Scientist: The target is a DUF7668 domain-containing protein from the unclassified Microgenomates group, possibly just one domain of it, and the binder is a 92-residue minibinder.

Target: MLIALDQTVAEKIESAIRSIENELVNENYEKVVALTKDSRLTAKDVETALKNYSGKVTVAPGRVFDILEAIEISNFNPKAWAIDYDLWIDGKRSDLTLSLTVSFVGDETISSINNLHIL

Starting design: SEEDLRRLNRAQFIIEDILELAGKDPEEAQKIAFKILGDDKEGKKEANEAFEAVEEALKSGNRRKIREARKQLLIVLKKILTEKLFNILKSQ

A model of the two together, with the target as the first chain:
């Protein structure tokens, strides 16, 4: 279900996703986890999930964010969104999905990896 | 608070586990979700529709249908279970 987003919120979510994606493209799995807080997965878990899938993570075209589903987690302070982002592998959208929670704490945007799996 | 953020994240981990179970045993996954929902009749209706779609898709064997149903179930569960799970975790 699409939730109408404030443009600033949408830009912050996109930026958080892009930061993680870029480190995945560069295979910097320690930095992927370091960009997050309280993530379920370790750097080894992330590496293992990608090695088992085969291929290389590539940068998704910008238009994926026009249709990205972000679910507001209601009645919480800090405000948070749950996101399911399909990684692009070898230039093609894959079924390997990055499940994130993105929270806004003061001026900070904090991401947590919930799962990385074939959905 | 930092602890509340951890509880929120843990709620999402539990939801992901329910989704994983639904791919193997949708009836058991639904039973767990219903227990969490308690007396939330509207949540239970929405959950039932989403779980039924997954079960129907699994019977079809159609990979595209299964993926679409599982994605929709995940969206629904995150919407209806998160606050309830958060409150359960906070009460512990």
């Amino acid at each position: 279900m699409l939730i109408a987003l404030d443009q600033t919120v949408a830009e912050k979510i996109e930026s958080a996703i892009r930061s993680i994606e870029n480190e995945l493209v560069n295979e910097n799995y320690e930095k992927v986890v370091a960009l997050t807080k309280d993530s379920r997965l370790t750097a080894k878990d992330v590496e293992t999930a990608l090695k088992n899938y085969s291929g290389k993570v590539t940068v998704a075209p910008g238009r994926v964010f026009d249709i990205l589903e972000a679910i507001e987690i209601s009645n919480f302070n800090p405000k948070a969104w749950a996101i399911d982002y399909d990684l692009w592998i070898d230039g093609k959208r894959s079924d390997l999905t990055l499940s994130l929670t993105v929270s806004f704490v003061g001026d900070e945007t904090i991401s947590s990896i919930n799962n990385l799996h074939i959905l | 608070s930092e602890e509340d953020l951890r509880r929120l994240n843990r709620a999402q981990f539990i939801i992901e586990d329910i989704l994983e179970l639904a791919g193997k045993d949708p009836e058991e996954a639904q039973k767990i979700a219903f227990k969490i929902l308690g007396d939330d009749k509207e949540g239970k209706k929405e959950a039932n529709e989403a779980f039924e779609a997954v079960e129907e898709a699994l019977k079809s064997g159609n990979r595209r249908k299964i993926r679409e149903a599982r994605k929709q179930l995940l969206i629904v569960l995150k919407k209806i279970l998160t606050e309830k799970l958060f409150n359960i975790l906070k009460s512990q």

How does the binder sit?

Colleague: Helices 1 and 4 lie against the target's strands and neighboring loops. Helix 1 reaches the target's loop from K37 to R40 and the strand around N114. Helix 4 runs from the target's D95 and L119, past D84, to F76. All structures and binding changes here come from computer prediction, not laboratory measurement.

Scientist: What happens with F to A at position 13 and F to H at position 86?

Colleague: Predicted affinity is lower. The binder's F13 rests against the target's R40 and N114 and forms a backbone hydrogen bond with R40. Alanine keeps only the packing with R40, while histidine still meets the target's F76. Losing the ring at position 13 is a plausible cause, though the changes aren't separated.

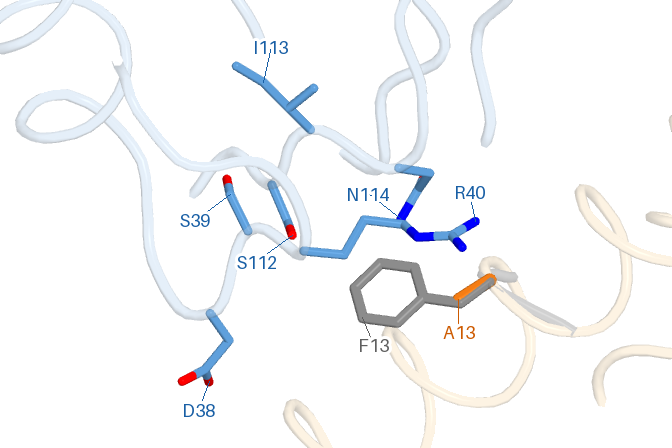
F to A at position 13 near the target's R40 and N114, with the old side chain gray, the new one orange and target residues blue. Here and below, any dashes link polar atoms that lie close in one sampled model; a bond that most other predictions lack is treated as absent in the text.

Scientist: How about D to E at position 17, K to E at position 71 and E to D at position 83?

Colleague: That step is computed to be strongly unfavorable. Position 17 loses its salt bridge to the target's R40, and position 71 swaps attraction to the target's D86 for a like-charge pairing. The shorter acid at position 83 keeps a hydrogen bond to the target's N75 but leaves F76. Any of these could contribute.

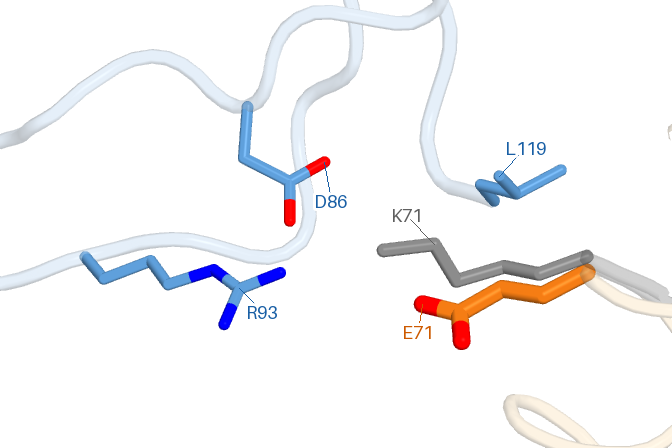
K to E at position 71, with the target's D86, R93 and L119.

Scientist: And E to D at position 2 alone?

Colleague: It is predicted to be harmless, with no clear gain, so the starting design remains the reference. The shorter acid loses packing against the target's K37 but keeps the salt bridge, suggesting that charge matters more than length here.

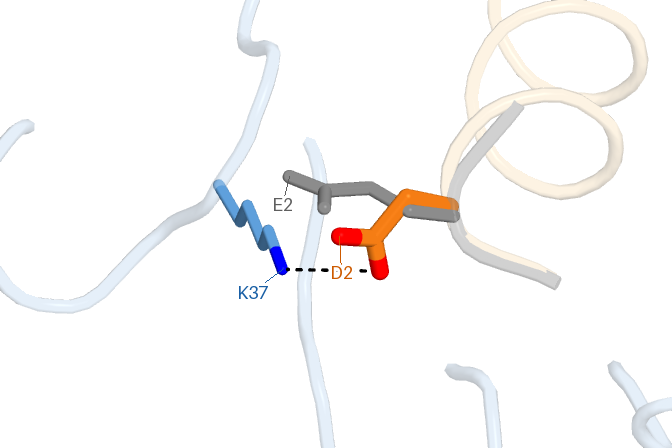
E to D at position 2, beside the target's K37.

Scientist: What about R to M at position 6, F to L at position 13 and K to R at position 78?

Colleague: The calculation favors this combination, which becomes the reference. Position 6 only grazes the target's D38 either way. Leucine stays against the target's R40 and N114, without the backbone hydrogen bond. Arginine keeps lysine's contact with the target's A82 and salt bridge to D84, but loses I71 and S99. These contacts don't explain the gain.

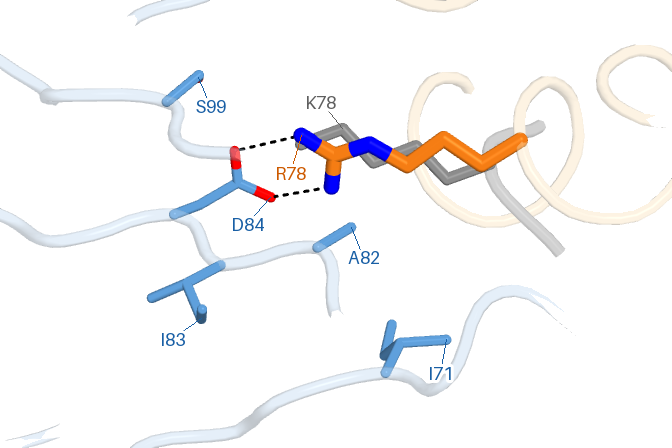
K to R at position 78, with the target's I71, A82, D84 and S99.

Scientist: From there, what do E to D at position 2 and L to F at position 13 do?

Colleague: They are expected to enhance affinity, and both carry forward. The binder's D2 still pairs with the target's K37. Phenylalanine restores the backbone hydrogen bond to the target's R40 and adds contact with S39, while the binder's E16 and R78 gain hydrogen bonds to the target's S99. The ring is the likelier contributor, since aspartate made little difference earlier.

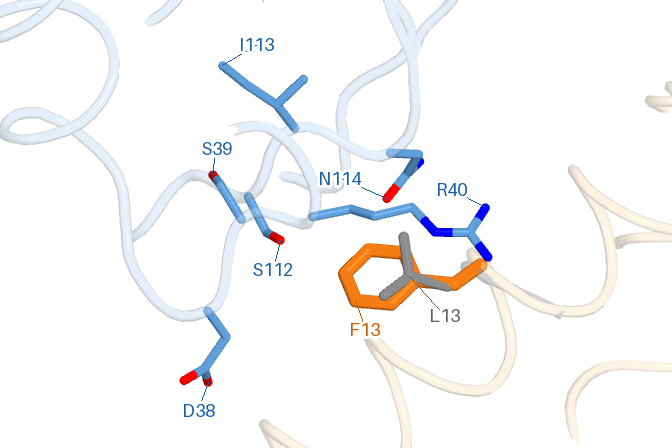
L to F at position 13, with the target's S39, R40 and N114.

Scientist: Take M to K at position 6, F to G at position 13 and E to D at position 16.

Colleague: Together they are predicted to be harmful. Lysine gains contact with the target's D38, but glycine gives up nearly everything the ring touches. Aspartate keeps a hydrogen bond to the target's N115 while losing the one to S99. The binder's D17 also parts from the target's R40, so helix 1 is probably less well seated.

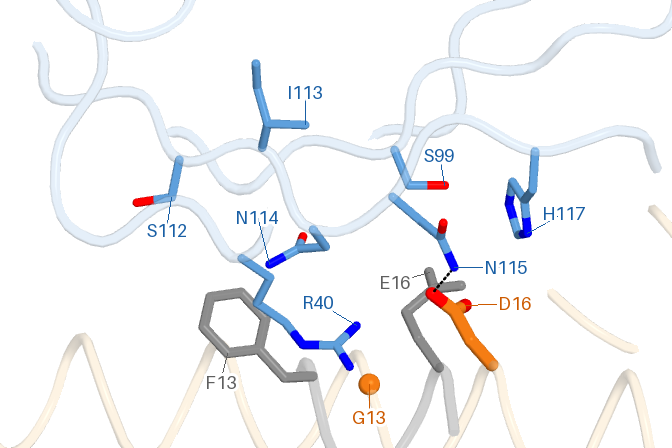
E to D at position 16 and F to G at position 13, near the target's R40, S99, N114 and N115.

Scientist: What about Q to T at position 12?

Colleague: It is disfavored by the calculation. Glutamine only brushes the target's I73, T101 and N114, whereas threonine hydrogen-bonds to N114. However, the binder's E16 and R78 lose their bonds to the target's S99, which may outweigh the new one.

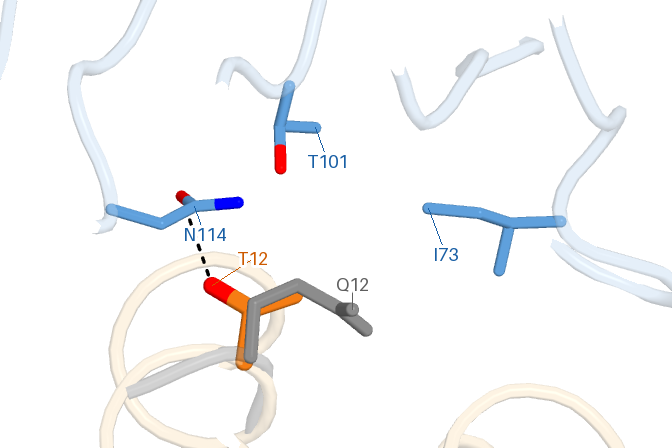
Q to T at position 12, with the target's I73, T101 and N114.

Scientist: On helix 4, how do I to T at position 75, R to E at position 78 and E to N at position 83 fare?

Colleague: They are expected to reduce affinity. Threonine and asparagine largely withdraw from the target's I71 and F76, respectively. Glutamate lies against the target's I71 and A82, but lacks arginine's links to D84 and S99. Reversing the charge near an acid is a likely cost, though it isn't isolated.

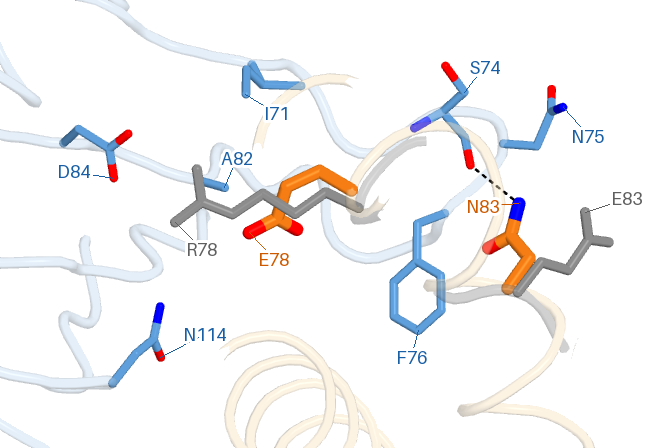
R to E at position 78 and E to N at position 83, near the target's F76, A82 and D84.

Scientist: And D to E at position 17 with R to F at position 78?

Colleague: Predicted affinity is much lower. Phenylalanine keeps contact with the target's A82 but cannot replace the polar bonds to D84 and S99. Glutamate at position 17 again fails to pair with the target's R40. Its charge matches aspartate's, so the extra length may misplace it.

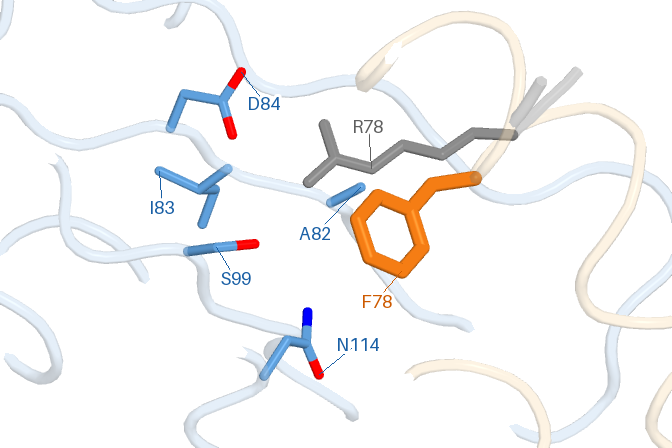
R to F at position 78, with the target's A82, D84 and S99.

Scientist: What does L to V at position 74 do?

Colleague: It is computed to be about neutral, and the reference stays. Leucine skims the target's D84 and L119, while valine settles against L119. Gains and losses elsewhere may cancel, and either nonpolar side chain seems acceptable.

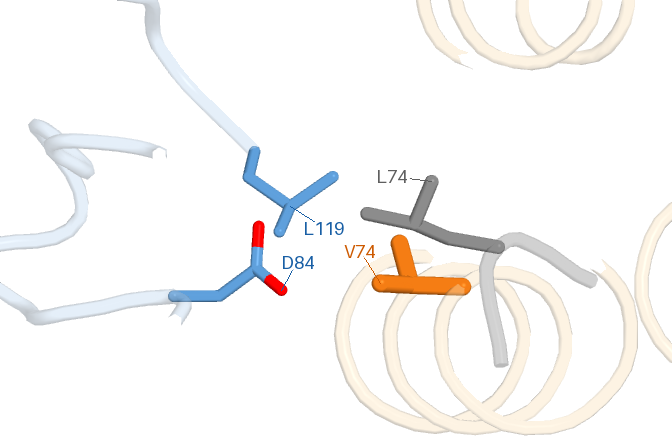
L to V at position 74, near the target's D84 and L119.

Scientist: How about L to G at position 8 with R to K at position 78?

Colleague: The calculation disfavors the pair. Glycine loses most of leucine's contact with the target's I73 and F76, and is generally poor at supporting a helix. Lysine retains the salt bridge to the target's D84 and adds contact with I71, but drops the hydrogen bond to S99. Either change could be responsible.

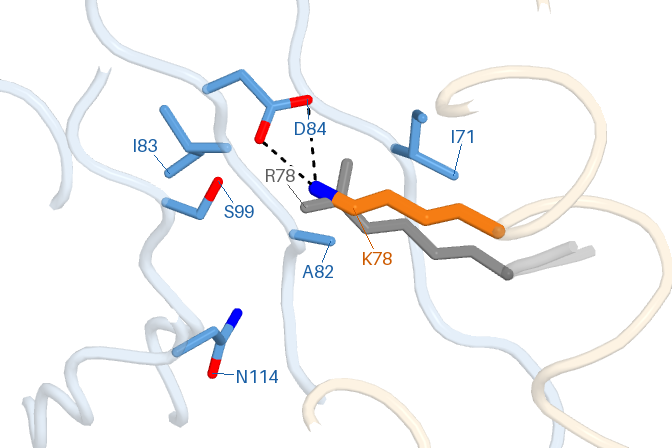
R to K at position 78, near the target's I71, D84 and S99.

Scientist: What about E to K at position 83?

Colleague: Predicted affinity is essentially unchanged, so the reference keeps glutamate. Both side chains lean on the target's F76, suggesting that their carbon stems matter more than their charges.

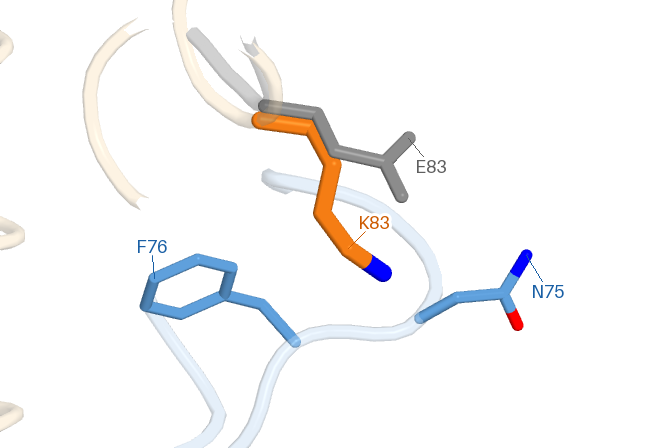
E to K at position 83, beside the target's N75 and F76.

Scientist: And I to V at position 75 with R to K at position 78?

Colleague: This step is computed to be unfavorable. Valine still meets the target's I71, and lysine keeps the links to the target's A82, D84 and S99. The binder's E16 loses a hydrogen bond to the target's N115, but the contacts offer little other explanation.

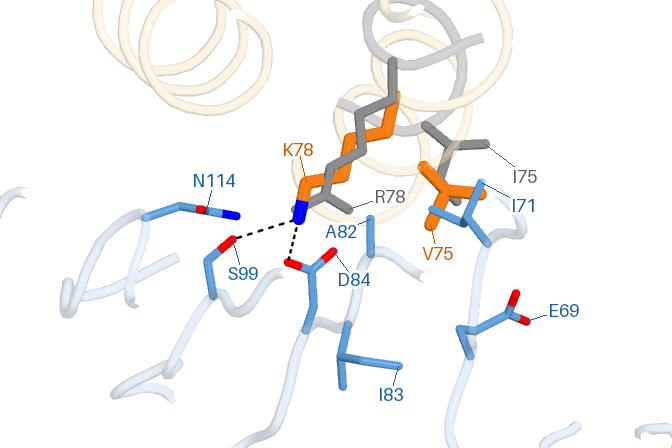
R to K at position 78 and I to V at position 75, with the target's I71, D84 and S99.

Scientist: What does R to K at position 78 do by itself?

Colleague: It is predicted to be harmful. Lysine reproduces arginine's contacts and adds the target's I71, although the binder's F13 loses the target's S39. The contacts don't settle why, but arginine's broad, flat charged group may bridge the target's D84 and S99 better. This supports a role for arginine in the earlier combined gain.

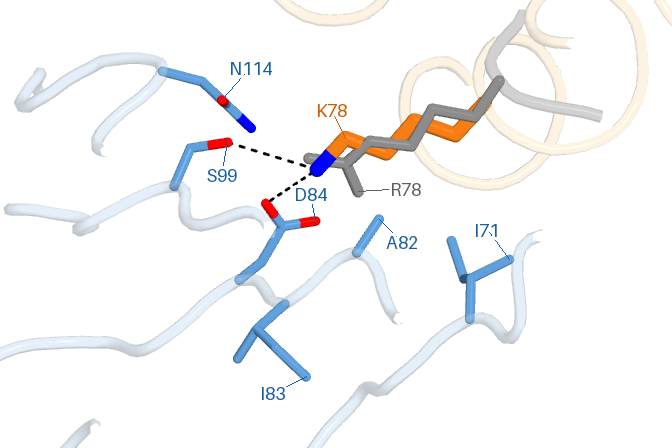
R to K at position 78, facing the target's A82, D84 and S99.

Scientist: How does K to L at position 71 fare?

Colleague: Predicted affinity is higher, making this the new reference. In the previous one, lysine rests on the target's L119 without a salt bridge. Leucine keeps that contact and adds the target's D84, plausibly covering this patch without the cost of shielding a charge from water. Farther away, the binder's L8 shifts from the target's I73 and F76 toward S74 and P78.

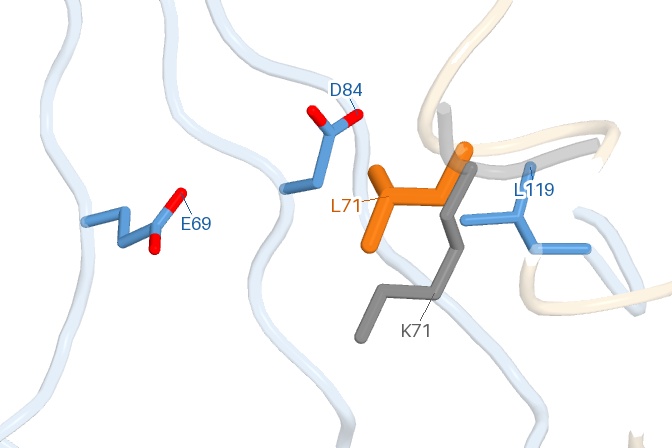
K to L at position 71, with the target's E69, D84 and L119.

Scientist: What about D to L at position 4 with R to W at position 70?

Colleague: The pair is expected to reduce affinity. Leucine sits against the target's N77, which aspartate only grazes. Tryptophan, however, finds no lasting partner and loses arginine's hydrogen bond to the backbone of the target's L119. That loss may outweigh the added packing.

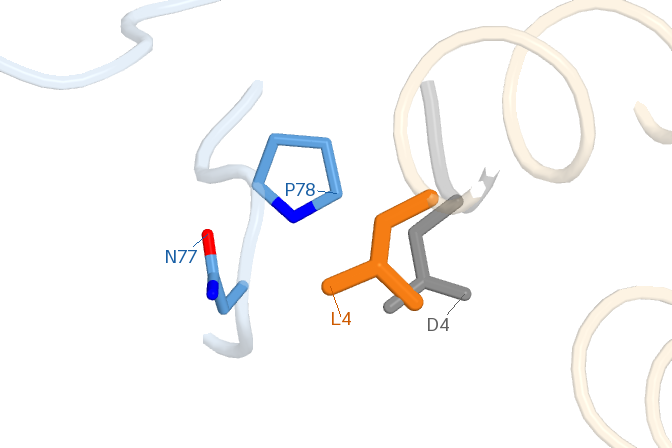
D to L at position 4, near the target's N77 and P78.

Scientist: And L to A at position 8?

Colleague: The change is disfavored by the calculation. Leucine nestles against the target's S74, P78 and A80, whereas alanine meets only F76. Alanine suits helices well, so lost side-chain bulk is the likelier cause.

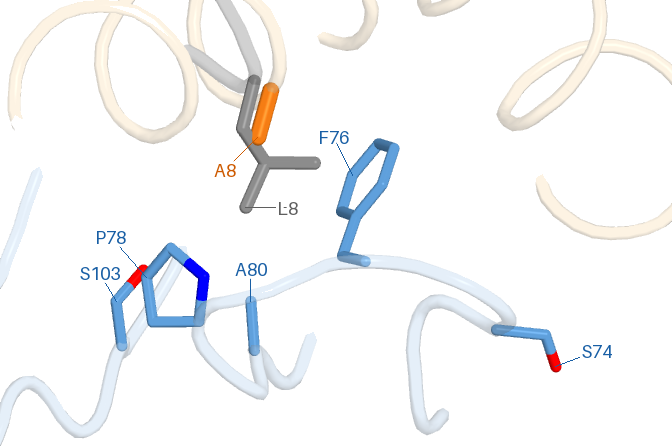
L to A at position 8, with the target's S74, F76, P78 and A80.

Scientist: Which design comes out best overall?

Colleague: The reference with leucine at position 71: SDEDLMRLNRAQFIIEDILELAGKDPEEAQKIAFKILGDDKEGKKEANEAFEAVEEALKSGNRRKIREARLQLLIVLRKILTEKLFNILKSQ

It carries E to D at position 2, R to M at position 6, K to L at position 71 and K to R at position 78. Its predicted affinity is far higher than the starting design's, and the modelled interface is confident.

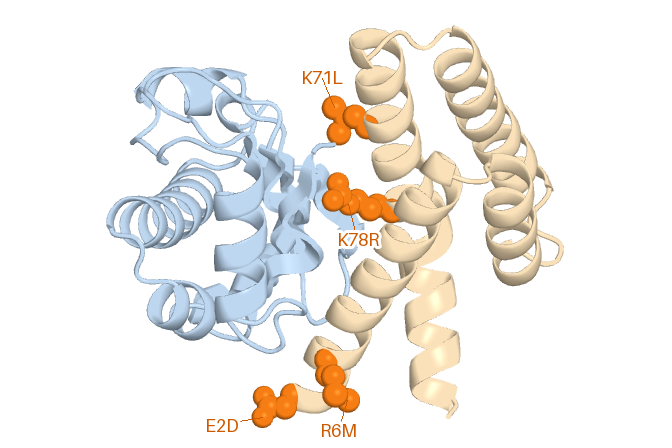
The final complex, with the target pale blue, the binder pale orange and side chains that differ from the start as orange spheres.

Scientist: So what does this target want from a binder?

Colleague: Single changes give the clearest evidence. The predictions favor arginine over lysine at position 78, facing the target's D84 and S99, and leucine at position 71, against its D84 and L119. They also favor leucine's bulk at position 8, near the target's P78, and glutamine over threonine at position 12.

Combined changes suggest keeping phenylalanine at position 13 and aspartate at position 17 for the target's R40, glutamate at position 16 for its S99 and N115, and arginine at position 70 for its L119 backbone. There is more freedom elsewhere: either acid at position 2, leucine or valine at position 74, and glutamate or lysine at position 83.

The predictions argue against tiny side chains at positions 8 and 13, a longer acid at position 17, and acids at positions 71 or 78, where the target already presents negative charge.